Nanobody substitutions against 3-phosphoglycerate kinase

Target, 3-phosphoglycerate kinase from Pseudomonadaceae (possibly one domain): MNTNKMLCLAFAALPLSAQAFPIELEKTLNGAEVSASTQEVDFNMGAVQLVNYGQKAAECTAVFRNGPESPRTRKVTLQPGKDALLTGRFTAQVIKMRIKVTCKPV

Starting nanobody, numbered sequentially along the chain: DVQLVESGGGLVQPGGSLRLSCAASESITNLPRLAWYRQGPGEQRELVAVILRGDPLWYADSVKGRFTISRDNAKNMVYLLMSNLRPEDTAVYYCNRGSRAPWGQGTQVTVSS

All structures and outcomes here were computed, and no affinity was measured.

Trial 1 made p.Ser99Arg + p.Arg100Met in CDR3 of the starting design, the first parent. The predicted binding outlook was negative. Arg99 lay against target Phe43 as serine had, Met100 lost arginine's faint contact with target Gln93, and the pose shifted. These small contact changes did not clearly explain the decline, and the parent was kept.

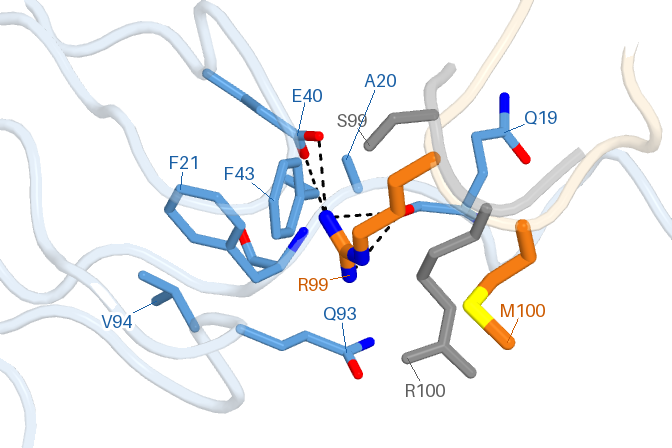
p.Ser99Arg + p.Arg100Met near target Glu40, Phe43 and Gln93, with old side chains gray, new ones orange and target residues blue. Each close-up shows one of several predicted models, with close polar atoms joined by dashes; the text follows the consensus of the predictions, so the two can differ.

Trial 2 made p.Leu31Ile + p.Ser99Arg. The modelled interaction suffered. CDR1 position 31 had no lasting target contact with either residue. Arg99 kept the contact with target Phe43 and added a salt bridge to target Asp42, already paired with the parent's Arg33. The extra bridge may have been redundant, and the pair was dropped.

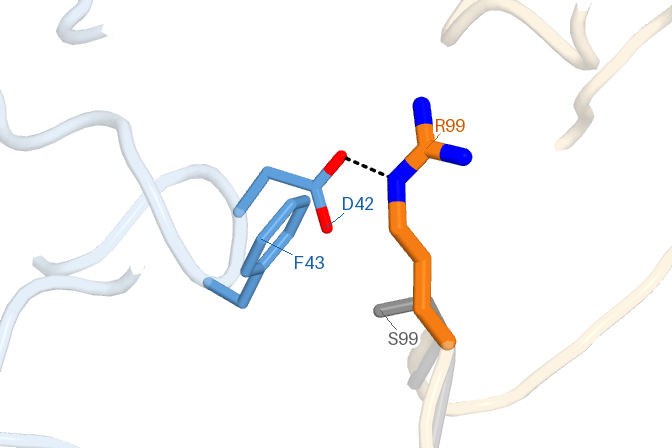
p.Ser99Arg beside target Asp42 and Phe43.

Trial 3 made p.Leu31Asn + p.Arg33Pro + p.Gly98Ser + p.Ser99Arg. The predicted effect on binding was strongly unfavorable, and the variant could not be placed reliably. In the parent, CDR1 Arg33 hydrogen-bonded to the backbone of target Val41 and paired with target Asp42. Proline can do neither, making it a plausible cause among the four substitutions. None was retained.

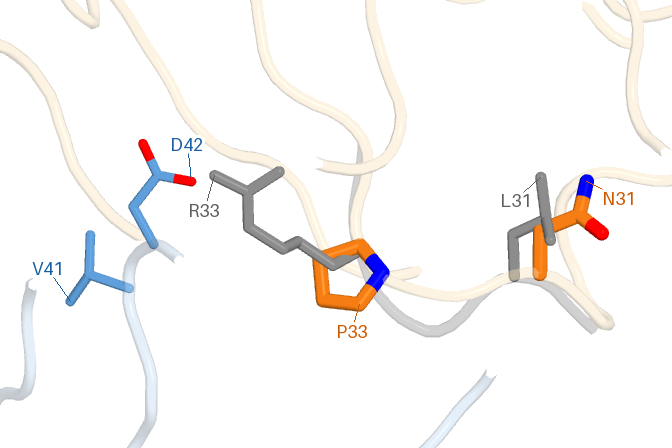
p.Leu31Asn + p.Arg33Pro laid onto the parent's pose, with target Val41 and Asp42.

Trial 4 made p.Leu31Ile + p.Ala101Ser. Afterwards the binder was predicted to bind about as before. Neither position engaged the target before or after, and the parent stayed. The apparent tolerance of Ile31 pointed toward Arg99 as the liability in trial 2.

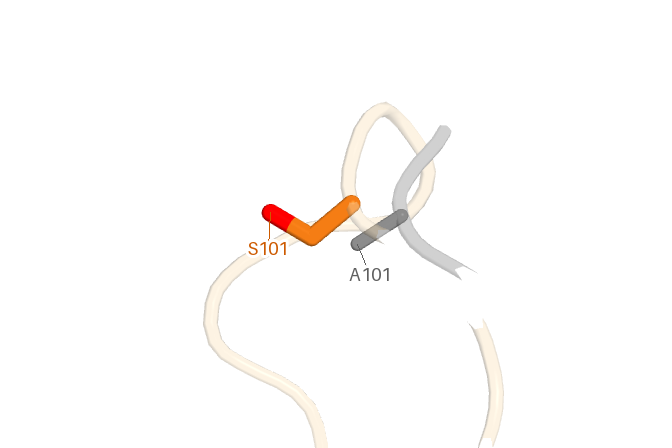
p.Ala101Ser, with no target residue close enough to draw.

Trial 5 made p.Thr29Asp + p.Leu31Asn in CDR1. There was reason to expect weaker binding. Neither the old nor the new residues held a target contact, so contacts offered no explanation. Replacing a hydrophobic leucine might have altered the loop's own shape. Both substitutions were discarded.

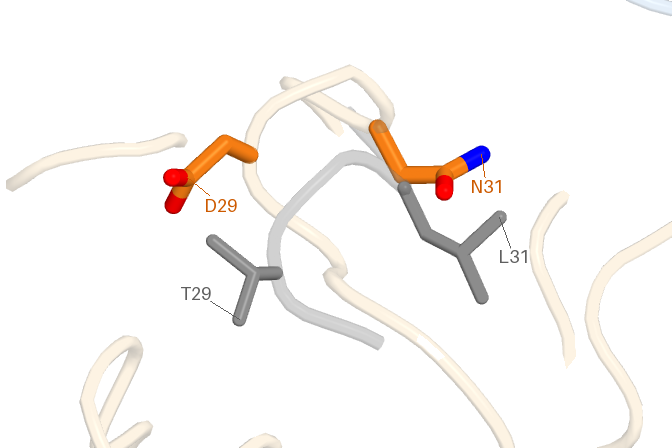
p.Thr29Asp + p.Leu31Asn, with no target residue within drawing range.

Trial 6 made p.Arg33Asn + p.Val50Met + p.Leu52Thr + p.Arg100His. The predicted outlook was strongly negative, with no dependable pose. The variant gave up Arg33's charge opposite target Asp42 and shortened CDR2 Leu52, which had rested on target Gln39. Val50 and Arg100 had only brushed the target, so the first two losses seemed likelier causes. The parent was unchanged.

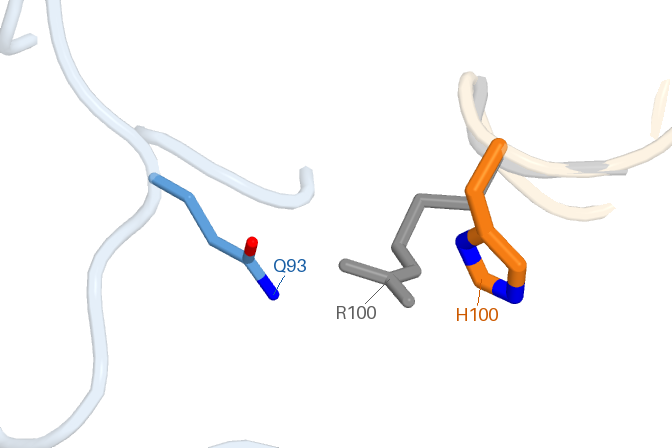
p.Arg100His laid onto the parent's pose, near target Gln93.

Trial 7 made p.Leu52Val + p.Leu57Asn in CDR2. The computed interaction suffered greatly, and no convincing complex emerged. Both leucines had contacted target Gln39, and Leu57 also covered target Val41 and Leu85. A shorter valine and a polar asparagine probably covered this partly hydrophobic strand surface poorly. Both leucines were kept.

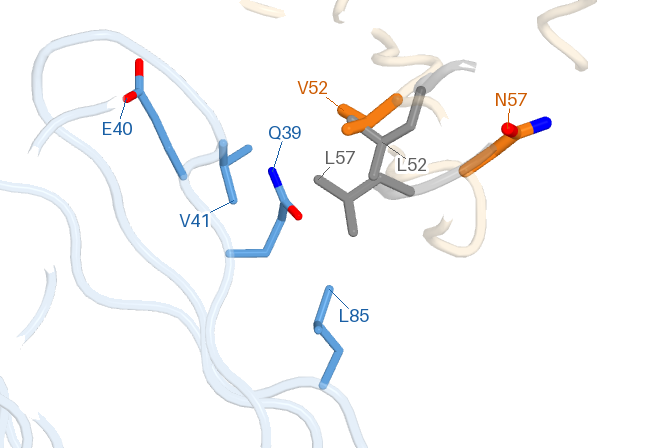
p.Leu52Val + p.Leu57Asn laid onto the parent's pose, with target Gln39, Val41 and Leu85.

Trial 8 made p.Arg33Glu + p.Trp58Asp. The predicted effect was highly unfavorable, and the binding position was uncertain. In the parent's pose, Glu33 would bring a negative charge toward target Asp42, while Asp58 would replace a CDR2 aromatic ring lying on target Val41 and Met45. Either mismatch could have been responsible, and neither substitution was adopted.

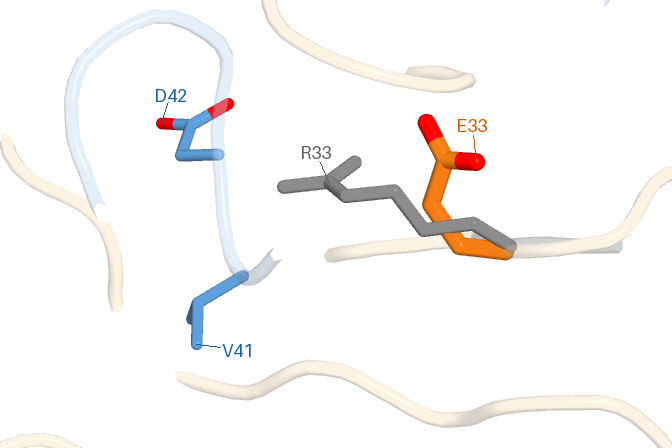
p.Arg33Glu laid onto the parent's pose, beside target Val41 and Asp42.

Trial 9 made p.Pro56Thr + p.Ser99Gly. The resulting binder was predicted to bind tighter. Pro56 in CDR2 had made no stable contact, whereas Thr56 hydrogen-bonded to target Gln49 and rested on target Leu85. Gly99 only grazed target Asp42 and Phe43. The pose shifted: binder Arg33 lost its salt bridge and settled against target Val41, binder Leu52 moved from target Gln39 to Val41, and binder Arg53 gained a backbone hydrogen bond to Gln39. The broader CDR2 contact may have helped, though the substitutions were not separated. This variant became the parent.

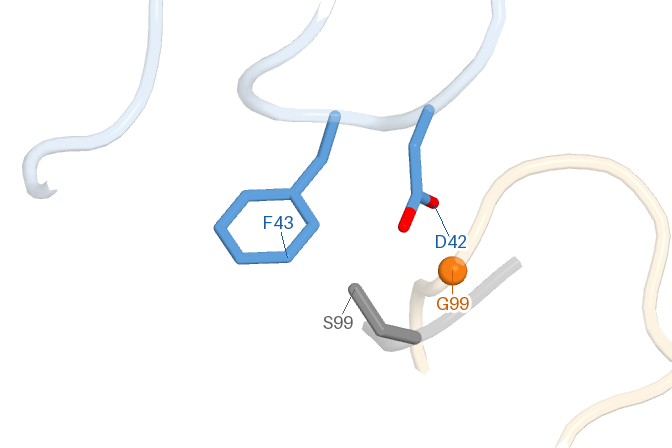
p.Ser99Gly beside target Asp42 and Phe43.

Trial 10 made p.Arg33His + p.Gly98Asn + p.Gly99Tyr + p.Arg100Thr. Much weaker binding was expected. His33 left target Val41 to hydrogen-bond with target Gln39, Asn98 barely reached the target, and Tyr99 spread across target Ala20, Phe21, Glu40, Asp42 and Phe43. Thr100 bonded to the backbone of target Ala18, but the salt bridge that the parent's Arg100 made with target Glu40 was gone. In the shifted pose, framework Tyr37 also left target Asp42. The new contacts apparently could not compensate for removing two arginines near an acidic patch. The parent stayed.

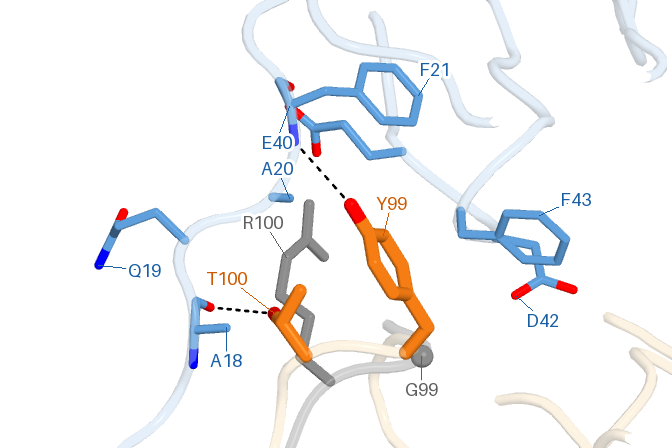
p.Gly99Tyr + p.Arg100Thr among target Ala18, Ala20, Phe21, Glu40, Asp42 and Phe43.

Trial 11 made p.Pro32Ala + p.Leu52Glu + p.Thr56Ser + p.Arg97Lys. The computed outlook was very poor, and no trustworthy pose was found. Glu52 put a charge where leucine had covered target Val41, and Ser56 lacked the threonine methyl that may have met target Leu85. Pro32 had grazed target Gln39, and Arg97 had leaned on target Ala18. Glu52 looked the worst chemical fit but was not isolated. All four were dropped.

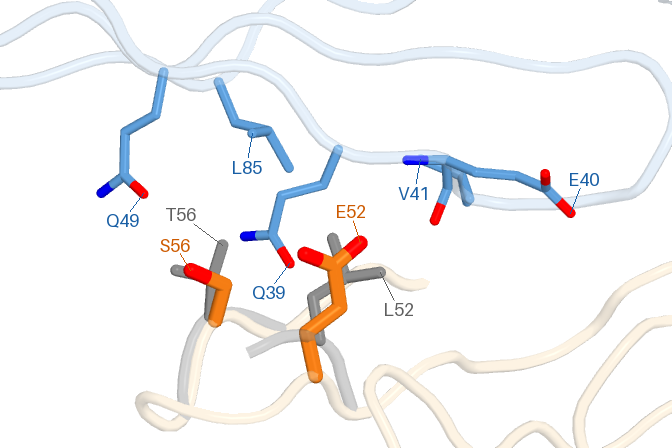
p.Leu52Glu + p.Thr56Ser laid onto the parent's pose, with target Gln39, Val41, Gln49 and Leu85.

Trial 12 made p.Arg97Leu + p.Arg100Gln in CDR3. The predicted interaction suffered. Position 97 lost target Ala18, and position 100 lost both target Phe43 and the salt bridge to target Glu40. The pose shifted, and binder Arg33 no longer lay against target Val41. Long, positive side chains seemed better suited to this surface, and both arginines were retained.

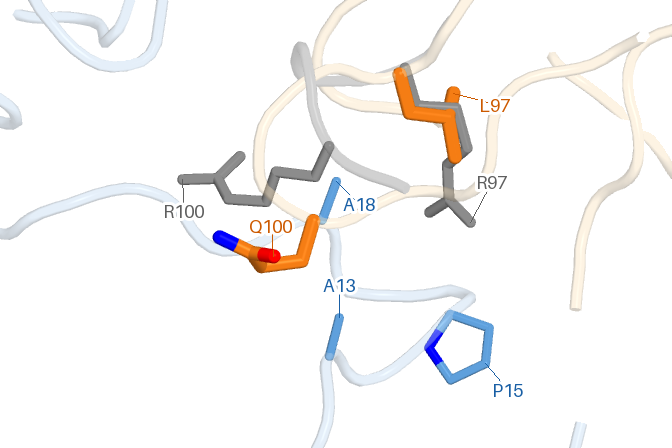
p.Arg97Leu + p.Arg100Gln near target Ala13, Pro15 and Ala18.

Trial 13 made p.Leu57Phe + p.Gly98Thr + p.Gly99Asp + p.Arg100Gln. The modelled effect on binding was severely unfavorable. Phe57 only skimmed target Leu85, as leucine had, and Thr98 lost glycine's faint contacts. Asp99 touched target Phe43 but sat near the like charges of target Glu40 and Asp42, while Gln100 traded the Glu40 salt bridge for contact with target Ala18. Repulsion probably compounded the lost attraction. The pose moved, and the variant was set aside.

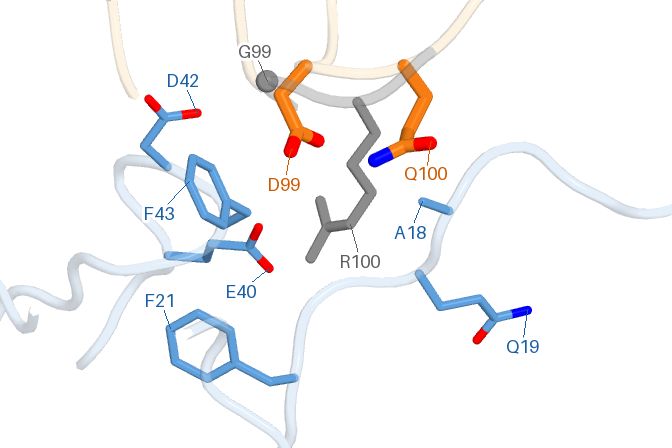
p.Gly99Asp + p.Arg100Gln with target Ala18, Glu40, Asp42 and Phe43.

Trial 14 made p.Pro32Asn + p.Thr56Ile + p.Gly99Arg + p.Ala101Ser. With these, the binder was predicted to bind tighter. Ile56 gave up the hydrogen bond but lay against target Gln49 and Leu85, and Arg99 formed a salt bridge with target Asp42 while contacting target Phe43. Asn32 and Ser101 held no target contact. Binder Leu47 gained target Val41, Leu52 regained target Gln39, and Arg53 bonded to the backbone of target Thr38, although Tyr37 left target Asp42 and Arg33 stopped leaning on Val41. Unlike in trials 1 and 2, Arg99 entered a parent whose Arg33 no longer paired with Asp42, which may explain the contrast. No single substitution could be credited, and all four passed into the new parent.

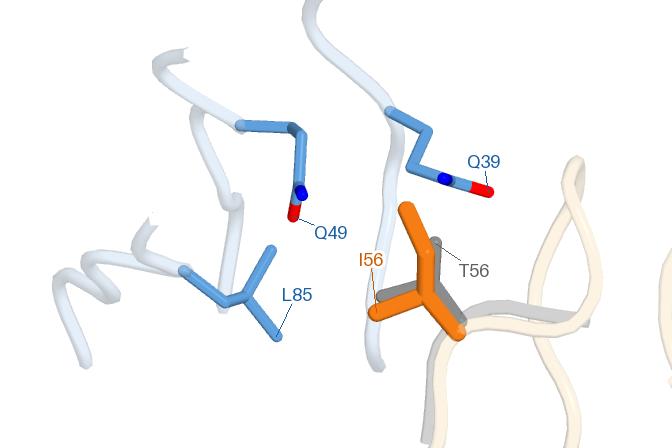
p.Thr56Ile with target Gln39, Gln49 and Leu85.

Trial 15 made p.Arg99Leu + p.Ser101Ala. There was reason to expect far weaker binding. Leu99 touched target Ala18, Asp42 and Phe43 but could not form a salt bridge. Binder Arg100 also lost its bonds to target Glu40 and the backbone of target Gln19, though Tyr37 recovered its hydrogen bond to Asp42. Position 101 stayed out of contact, so this parent probably depended on Arg99 to anchor CDR3. The parent was kept.

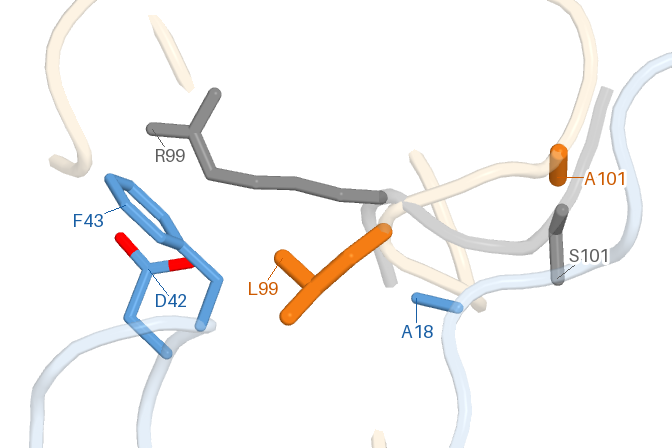
p.Arg99Leu + p.Ser101Ala with target Ala18, Asp42 and Phe43.

Trial 16 made p.Leu52Val + p.Arg99Ile. The predicted outlook was strongly negative, without a reliable pose. Valine shortened the side chain spanning target Gln39 and Val41, and isoleucine removed the charge paired with target Asp42. Both CDR2 and CDR3 may thus have lost their hold, and neither substitution was carried forward.

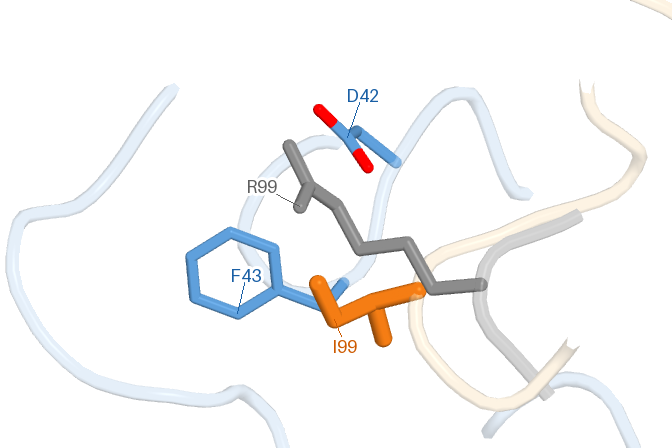
p.Arg99Ile beside target Asp42 and Phe43.

Trial 17 made p.Leu52Ile + p.Ser101Thr. The modelled interaction suffered greatly. Ile52 kept target Gln39 but lost target Val41, and Thr101, like serine, made no lasting contact. Binder Leu47 also lost Val41, and Arg53 lost its hydrogen bonds to target Thr38 and Gln39. New bonds from binder Tyr37 to target Asp42 and from Arg99 to target Glu40 did not compensate. Isoleucine branches closer to the backbone than leucine and may have unseated CDR2. The parent stayed.

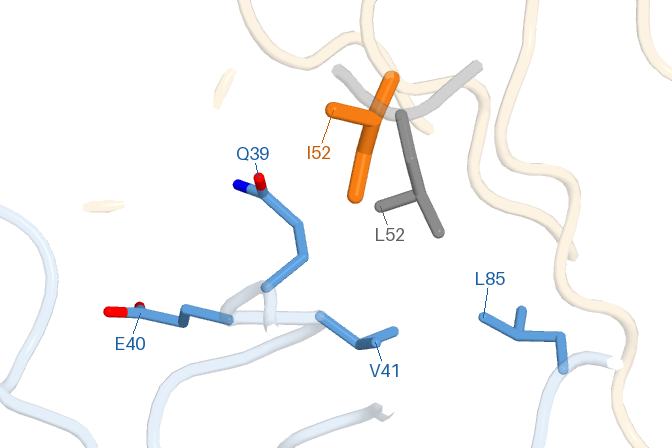
p.Leu52Ile with target Gln39, Glu40, Val41 and Leu85.

The best design came from trial 14 and carried p.Pro32Asn + p.Pro56Ile + p.Ser99Arg + p.Ala101Ser relative to the start. It was predicted to bind far better than the starting nanobody, with a confidently modelled interface.

Final sequence: DVQLVESGGGLVQPGGSLRLSCAASESITNLNRLAWYRQGPGEQRELVAVILRGDILWYADSVKGRFTISRDNAKNMVYLLMSNLRPEDTAVYYCNRGRRSPWGQGTQVTVSS

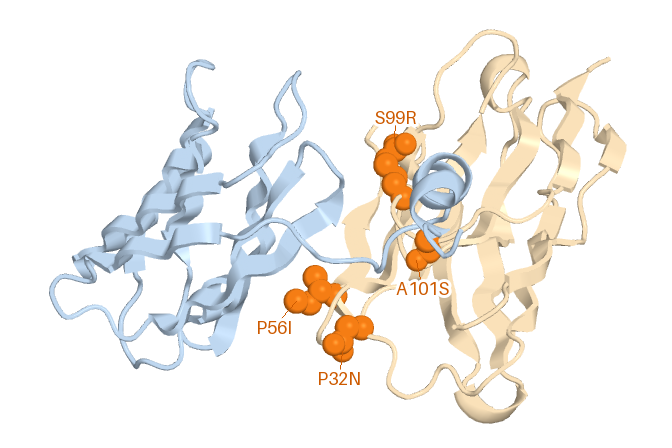
The final complex, with the target pale blue, the binder pale orange and side chains that differ from the start as orange spheres.

The predictions favored a binder that met the target strand around Glu40, Val41 and Asp42 with both positive charge and hydrophobic cover. In the final pose, binder Arg99 paired with target Asp42 and lay on Phe43, while Arg100 paired with target Glu40 and reached Ala18 and Gln19. Binder Arg33 and Arg53 supplied hydrogen bonds to the target backbone at Val41 and Thr38, respectively. Binder Leu47, Leu52 and Trp58 covered target Val41, with Trp58 extending to Met45 and Leu85. Position 56 suited threonine or isoleucine against target Gln49 and Leu85.

The predictions disfavored acidic residues facing target Glu40 and Asp42, and polar or charged replacements for the hydrophobic CDR2 residues. Every variant that replaced binder Arg33, Leu52 or Arg100 fared worse, even with isoleucine at 52, although each carried other substitutions too. Arg99 was favored only in the later design, so the value of a salt bridge appeared to depend on the pose around it.